User: What surface does this nanobody cover on its target, a cupin 2 conserved barrel domain protein from Chloroflexales?

Target: MNIEEVLHKVQHDGPATSINSEQLNVNLLHLSQGASIPQHINDELDVLFVVIQGTCKLFVDNQTTVLRTGMAAVVPAGRVRALRCTIGPLVYLTCHRRRAPLMPKIPERN

Starting nanobody: QVQLQESGGGLVQPGGSLRLSCAASGTIYRLDMMGWYRQAPGKERELVASIFDGVAKFYAESVEGRFTISRDNVKNTLYLQMNSLKPEDTAMYYCRDWSSNSWGQGTQVTVSS

Here is the predicted structure of the unmutated complex.
Amino acid sequence: MNIEEVLHKVQHDGPATSINSEQLNVNLLHLSQGASIPQHINDELDVLFVVIQGTCKLFVDNQTTVLRTGMAAVVPAGRVRALRCTIGPLVYLTCHRRRAPLMPKIPERN
Amino acid sequence: QVQLQESGGGLVQPGGSLRLSCAASGTIYRLDMMGWYRQAPGKERELVASIFDGVAKFYAESVEGRFTISRDNVKNTLYLQMNSLKPEDTAMYYCRDWSSNSWGQGTQVTVSS
Repeated sequence: MNIEEVLHKVQHDGPATSINSEQLNVNLLHLSQGASIPQHINDELDVLFVVIQGTCKLFVDNQTTVLRTGMAAVVPAGRVRALRCTIGPLVYLTCHRRRAPLMPKIPERN
Repeated sequence: QVQLQESGGGLVQPGGSLRLSCAASGTIYRLDMMGWYRQAPGKERELVASIFDGVAKFYAESVEGRFTISRDNVKNTLYLQMNSLKPEDTAMYYCRDWSSNSWGQGTQVTVSS
């Protein structure tokens, strides 16, 4: 993944790209100023956030952290979180371990 | 390996509604980053709607207020509710999962007077 190429090409809000392996999911997202990720819980996984461009407020339970370019945070599993782009465009990376499969039986292939 | 299958397309009059479905099968884990793209004849494929972390929904300006993306985690199915359809919505609609880089084969939506 070349992040500078993605920054140059992506203009829409939401998912920009991802890199995935057997152990990690890595997501890159784009938000215009004022756009947000609504309040929710991830009760299974810790999530690393890294701001690549722009500024956001990251809300974790009752605490607010401002993240700017080059700043990072980890949000532990079970915490209530939300995120708002305050100076756009915001481009940020999330990383977490791959979730366990939901269904143990997989259709046979070839 | 995740396989995606779209359904629900068809021919509809302007102002009508359709609901697209995208069923996920294969090795299934929670699919946190999914979306709908469309491609009209002679145009590039464009992102229409996406959902992140099960809660964040994003829409192209041309469909905002008319289309709604949603996901049923129990059925492993992504939906696109399309209301107030216009002729310019005519396209092949594709479901995508970013984490597996999987695409469906598409379902045709045709809006004609």

Expert: It covers a face of barrel strands and neighboring loops, including target P15, L29 and I37, plus the tail around target R98 to L102. Numbering runs sequentially along each chain, with no antibody scheme. All structures are computed, and each effect comes from comparing predicted interfaces rather than from measurement.

User: What do the nanobody mutations G26W, T27I and S50L do together?

Expert: The predicted effect is strongly negative, and the design cannot be placed reliably. Binder G26 and T27 have no consistent contacts, while S50 lies against target P15. Leucine may crowd that proline, but no mutation is tested alone.

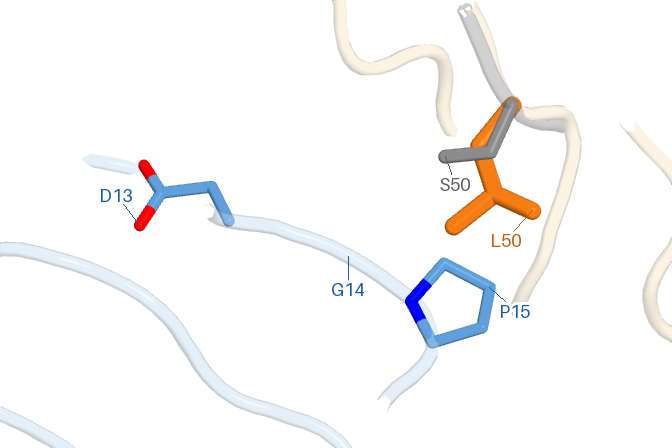
S50L near target D13, G14 and P15, overlaid on the earlier pose, with the old side chain gray, the new one orange and the target blue. Only one of the repeated predictions is pictured each time, with dashes for its possible hydrogen bonds; the description keeps to bonds found in a majority of the models.

User: How about Y29E, R30K and F58Y?

Expert: Their predicted effect is negative. Binder position 29 trades broad contact with target R98 through P101 for a salt bridge to R98 and contact with R99. Binder K30 only grazes target R99, and Y58 leaves target G14, L31 and I37, lying against H12 and D13. Lost nonpolar contact may outweigh the new charge pair.

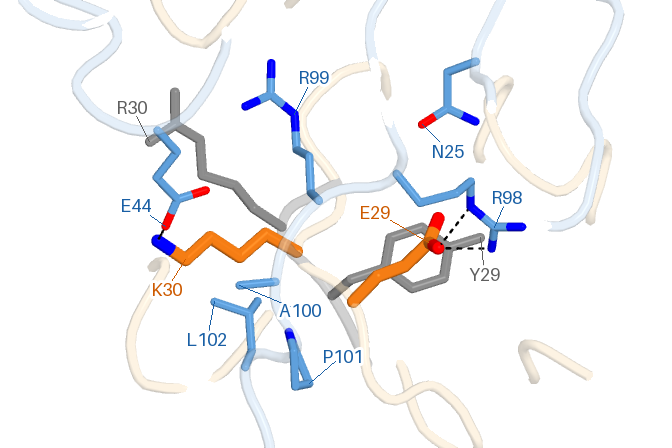
Y29E and R30K beside target R98 through L102.

User: And D32N, D53P and S99L?

Expert: The predicted effect is heavily negative, with no dependable pose. In the parent sequence, D32 forms a salt bridge with target R99, D53 hydrogen-bonds to target H40, and the backbone of S99 bonds to target N20. Any of these could be disturbed.

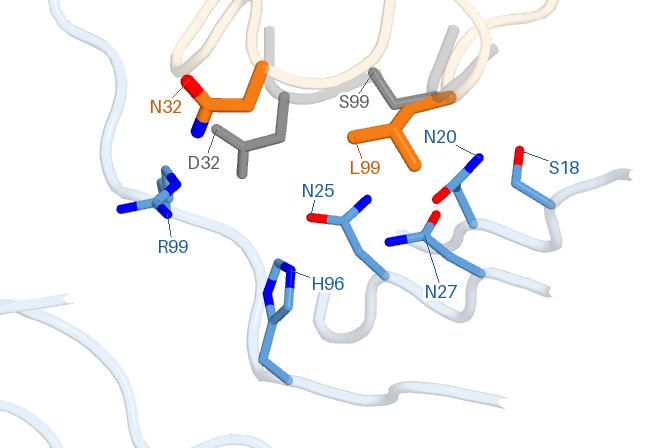
S99L and D32N, overlaid on the earlier pose, near target S18, N20 and R99.

User: What does D53E do?

Expert: It has a positive predicted effect and enters the parent sequence. The longer acid still touches target H40 but loses the hydrogen bond to it, so the contacts do not explain the gain.

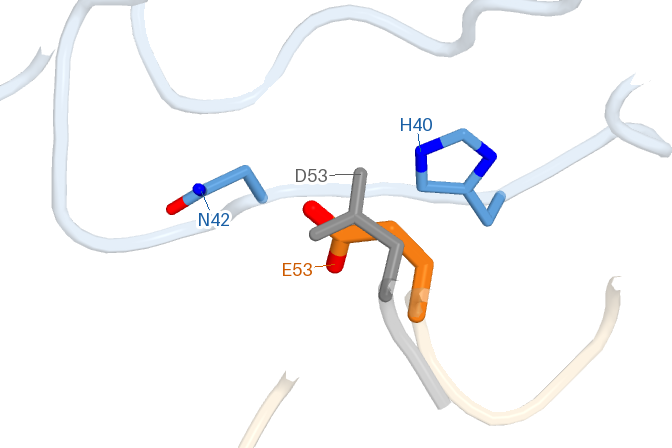
D53E with target H40 and N42.

User: What about W98F in CDR3?

Expert: The predicted effect is negative. Both rings rest against target P15 and both backbones bond to target N20, but phenylalanine loses the backbone bond to target S18. The larger ring may position the loop better.

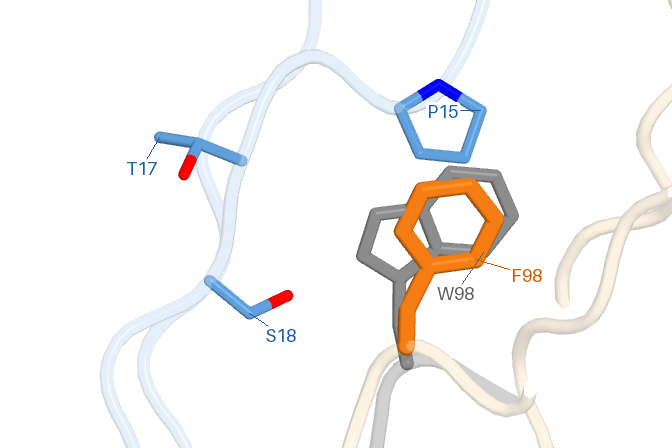
W98F with target P15, T17 and S18.

User: And K57M?

Expert: This has a large negative predicted effect, leaving the placement uncertain. Binder K57 has no lasting target contact, so the interface offers no explanation.

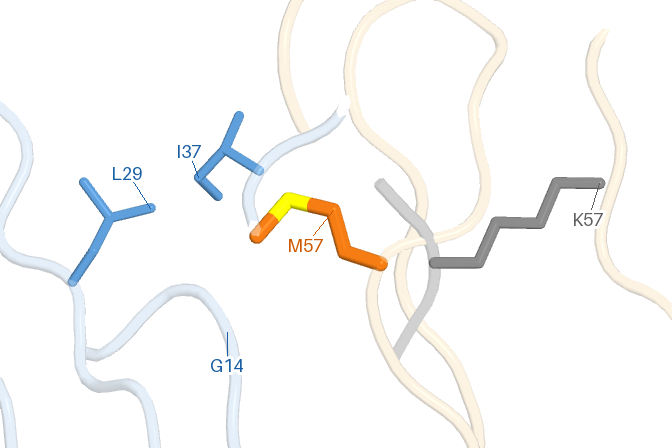
K57M with target G14, L29 and I37.

User: What happens with M33A?

Expert: The predicted effect is neutral, so the parent sequence stays. Alanine keeps contact with target P15 and gives up target N27, while binder D32 gains a hydrogen bond to target H96. Methionine's bulk appears dispensable.

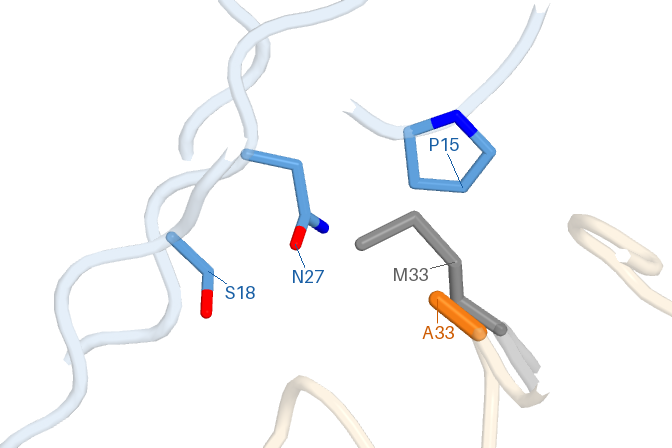
M33A with target P15, S18 and N27.

User: What about I28T, M33T and V55A?

Expert: Together their predicted effect is positive, and all three are carried forward. Binder T28 keeps the backbone pairing with target L102. T33 still touches target P15, and its hydroxyl can now bond to target N27. A55 only brushes target H40 and I41, where valine leaned on P38 and H40.

The pose shifts as well. Binder R30 and L31 gain hydrogen bonds to target A100 and R99, while binder D32 loses its salt bridge. No single mutation can take the credit.

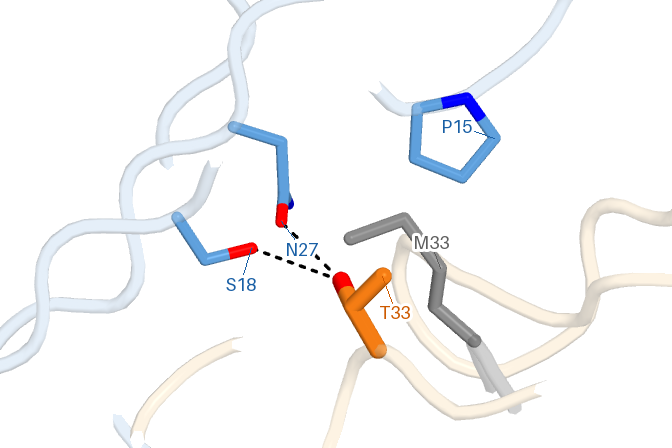
M33T with target P15, S18 and N27.

User: And F52N in CDR2?

Expert: The predicted effect is sharply negative. Phenylalanine covers target P15, L29 and I37, whereas asparagine holds no consistent contact, and several CDR1 hydrogen bonds also disappear. A small polar side chain seems a poor match for this hydrophobic patch.

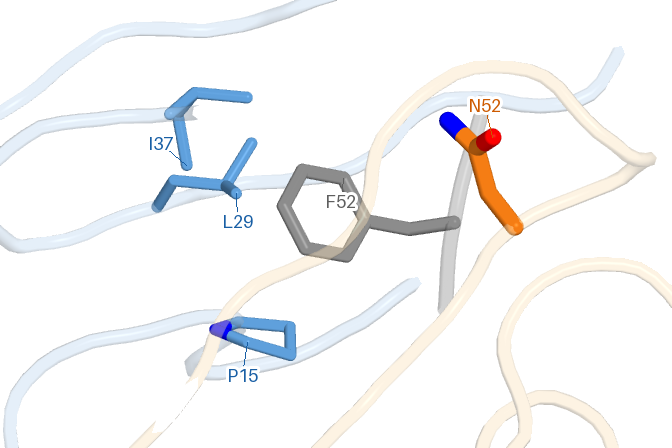
F52N with target P15, L29 and I37.

User: What does E53D, the return to aspartate, do?

Expert: Its predicted effect is positive, and it joins the parent sequence. In the shifted pose, either acid touches target T94 and H96, bonds to T94, and reaches target N42 through its backbone. Aspartate adds a hydrogen bond to target N27, and binder T33, W98 and S99 gain contact with target S18. Since glutamate is favored in the earlier pose, the preferred length probably depends on the surroundings.

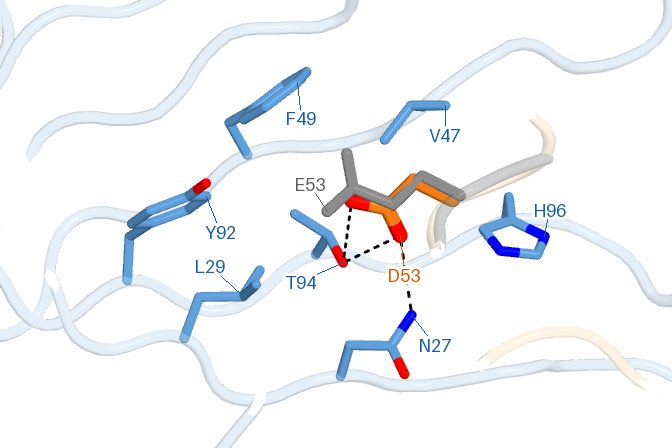
E53D with target N27, T94 and H96.

User: How do T27S, T28P and Y29P fare?

Expert: They have a negative predicted effect. Binder position 27 stays peripheral, but P28 loses the backbone pairing with target L102, and P29 leaves target R98 and P101. Proline lacks a backbone NH and restricts loop shape, which may explain the losses. Binder R30 finds a salt bridge with target E22, evidently too little to compensate.

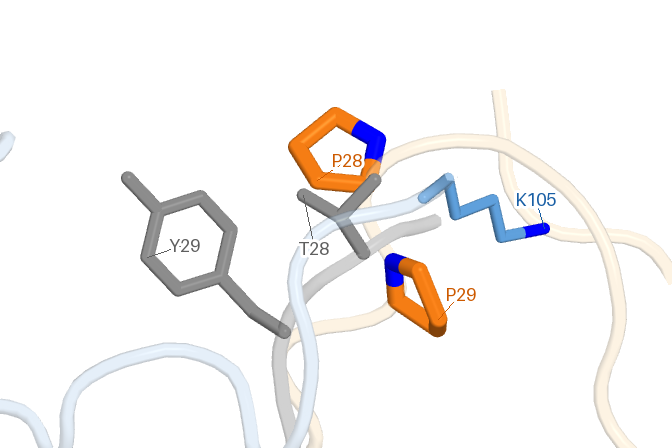
Y29P and T28P near target K105, with the old binder overlaid on the new pose.

User: What about F52Y?

Expert: The predicted effect is negative. Tyrosine keeps target P15 and L29 but loses I37, and binder T33 loses its bond to target S18. The added hydroxyl may fit poorly in this nonpolar site.

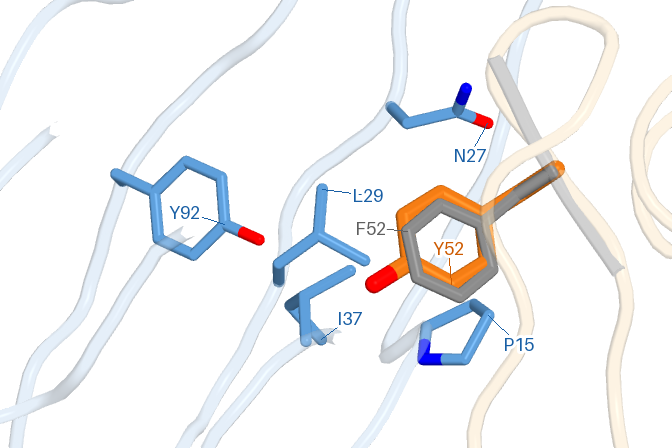
F52Y with target P15, L29 and I37.

User: And K57T, W98F and S99G together?

Expert: Their predicted effect is neutral, and none is kept. Binder position 57 skims target I37 and P38 either way. F98 lies along target P15, A16 and T17, without tryptophan's hydrogen bond to the P15 backbone, and G99 loses serine's bond to target N20. W98F alone is unfavorable in the earlier pose, so its cost seems to depend on context.

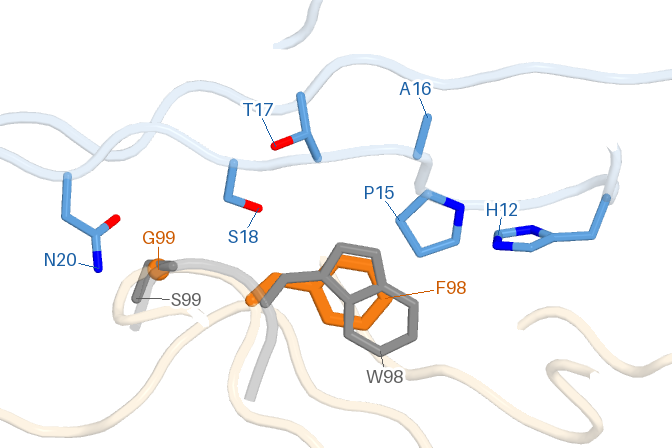
W98F and S99G along target P15 to S18 and N20.

User: What about T33S, K57G and S99G?

Expert: Here the predicted effect is negative. Binder S33 keeps the bond to target N27 but loses target P15 and S18. G57 remains marginal, and G99 again retreats from target S18 and N20. S99G also appears in the neutral design, which points toward threonine's lost methyl group or glycine's flexibility at 57, without separating them.

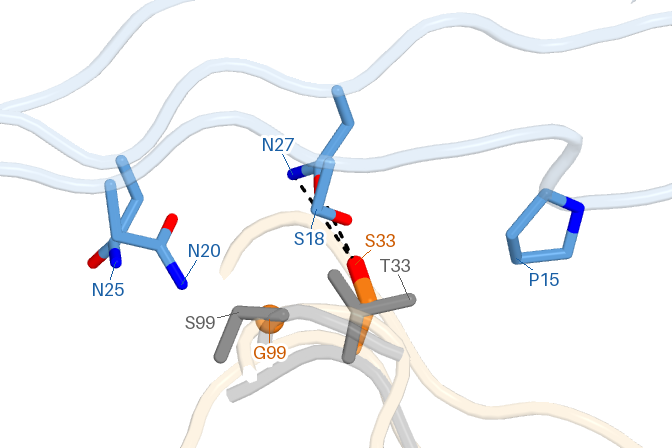
T33S and S99G with target P15, S18, N20 and N27.

User: What does A55S do?

Expert: The predicted effect is negligible, and alanine stays. Alanine just brushes target H40, I41 and N42, while serine bonds to the I41 backbone. That bond may merely replace one with water.

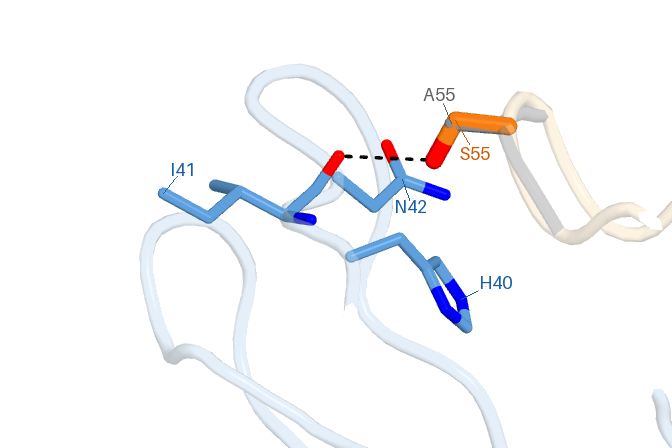
A55S with target H40, I41 and N42.

User: And D53Y?

Expert: Its predicted effect is negative. The ring reaches target V47, F49 and Y92, bonds to Y92 and keeps the backbone link to N42. However, aspartate's bonds to target N27 and T94 are gone, suggesting that they matter more than filling the pocket.

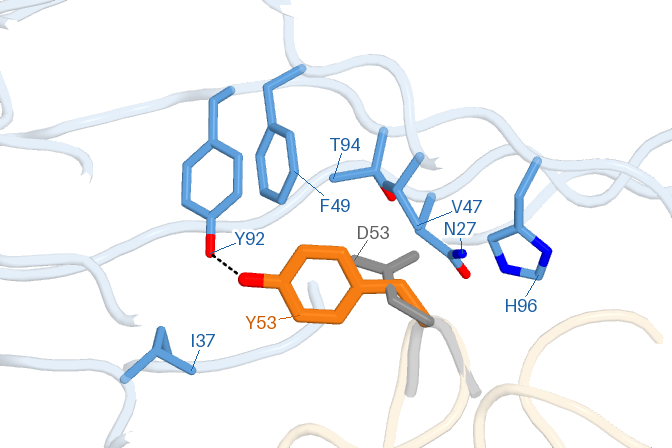
D53Y with target N27, V47, F49, Y92 and T94.

User: How about R30Y?

Expert: The predicted effect is about neutral, so arginine remains. Tyrosine still lies against target R99 and L102, and its backbone bonds to target R98. It gives up the salt bridge to target E44 and the bond to A100, but also removes a positive charge near R99. These changes may cancel.

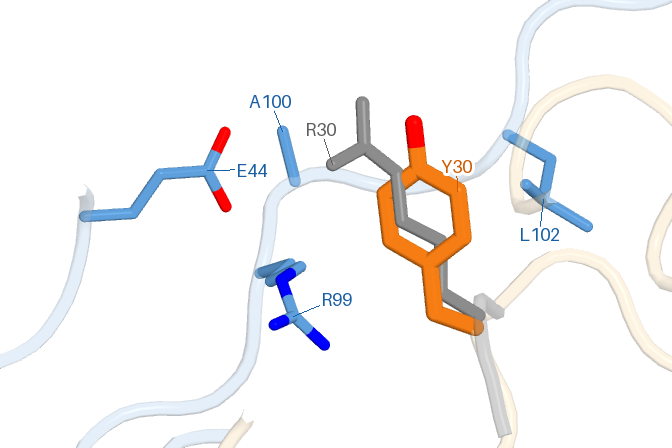
R30Y with target E44, R99, A100 and L102.

User: And Y29Q?

Expert: The predicted effect is neutral, and the parent sequence is unchanged. Glutamine keeps contact with target R98 and loses P101, so a ring appears optional here.

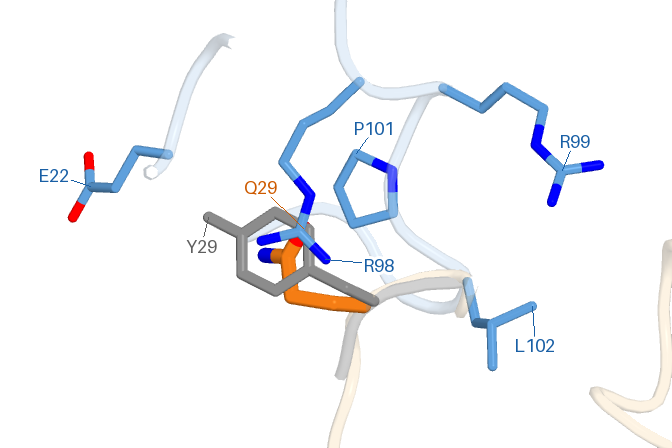
Y29Q with target R98 and P101.

User: Which design is best overall?

Expert: The one carrying I28T, M33T and V55A, with aspartate restored at position 53. Its predicted effect relative to the start is strongly positive, and its interface is modelled with confidence.

Final nanobody: QVQLQESGGGLVQPGGSLRLSCAASGTTYRLDTMGWYRQAPGKERELVASIFDGAAKFYAESVEGRFTISRDNVKNTLYLQMNSLKPEDTAMYYCRDWSSNSWGQGTQVTVSS

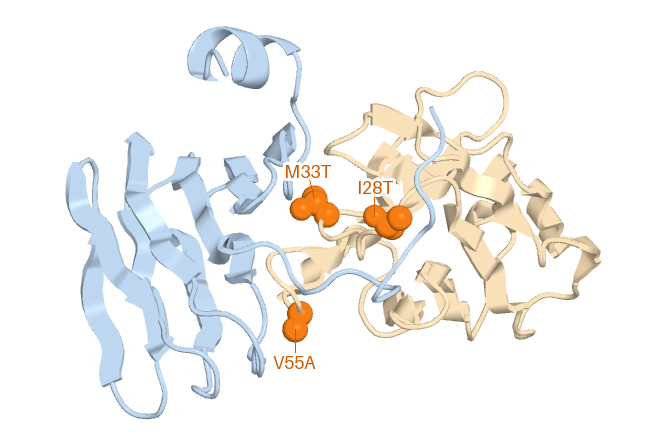
The final complex, with the target pale blue, the binder pale orange and side chains that differ from the start as orange spheres.

User: What does this target want from a binder?

Expert: The predictions favor phenylalanine at binder position 52, covering target P15, L29 and I37, with binder F58 extending that nonpolar contact. Beside it, they favor compact polar residues in the final pose: binder D53 bonding to target N27 and T94, and T33 bonding to target S18 and N27 while touching P15. Binder W98 suits the target stretch from P15 to S18, and the CDR1 backbone pairs with the target's tail at R99 and L102.

Binder positions 29, 30 and 55 tolerate some variation. The predictions disfavor asparagine or tyrosine at 52, tyrosine at 53 and, for unclear reasons, methionine at 57. Prolines in CDR1 also look risky, though they appear only in combination.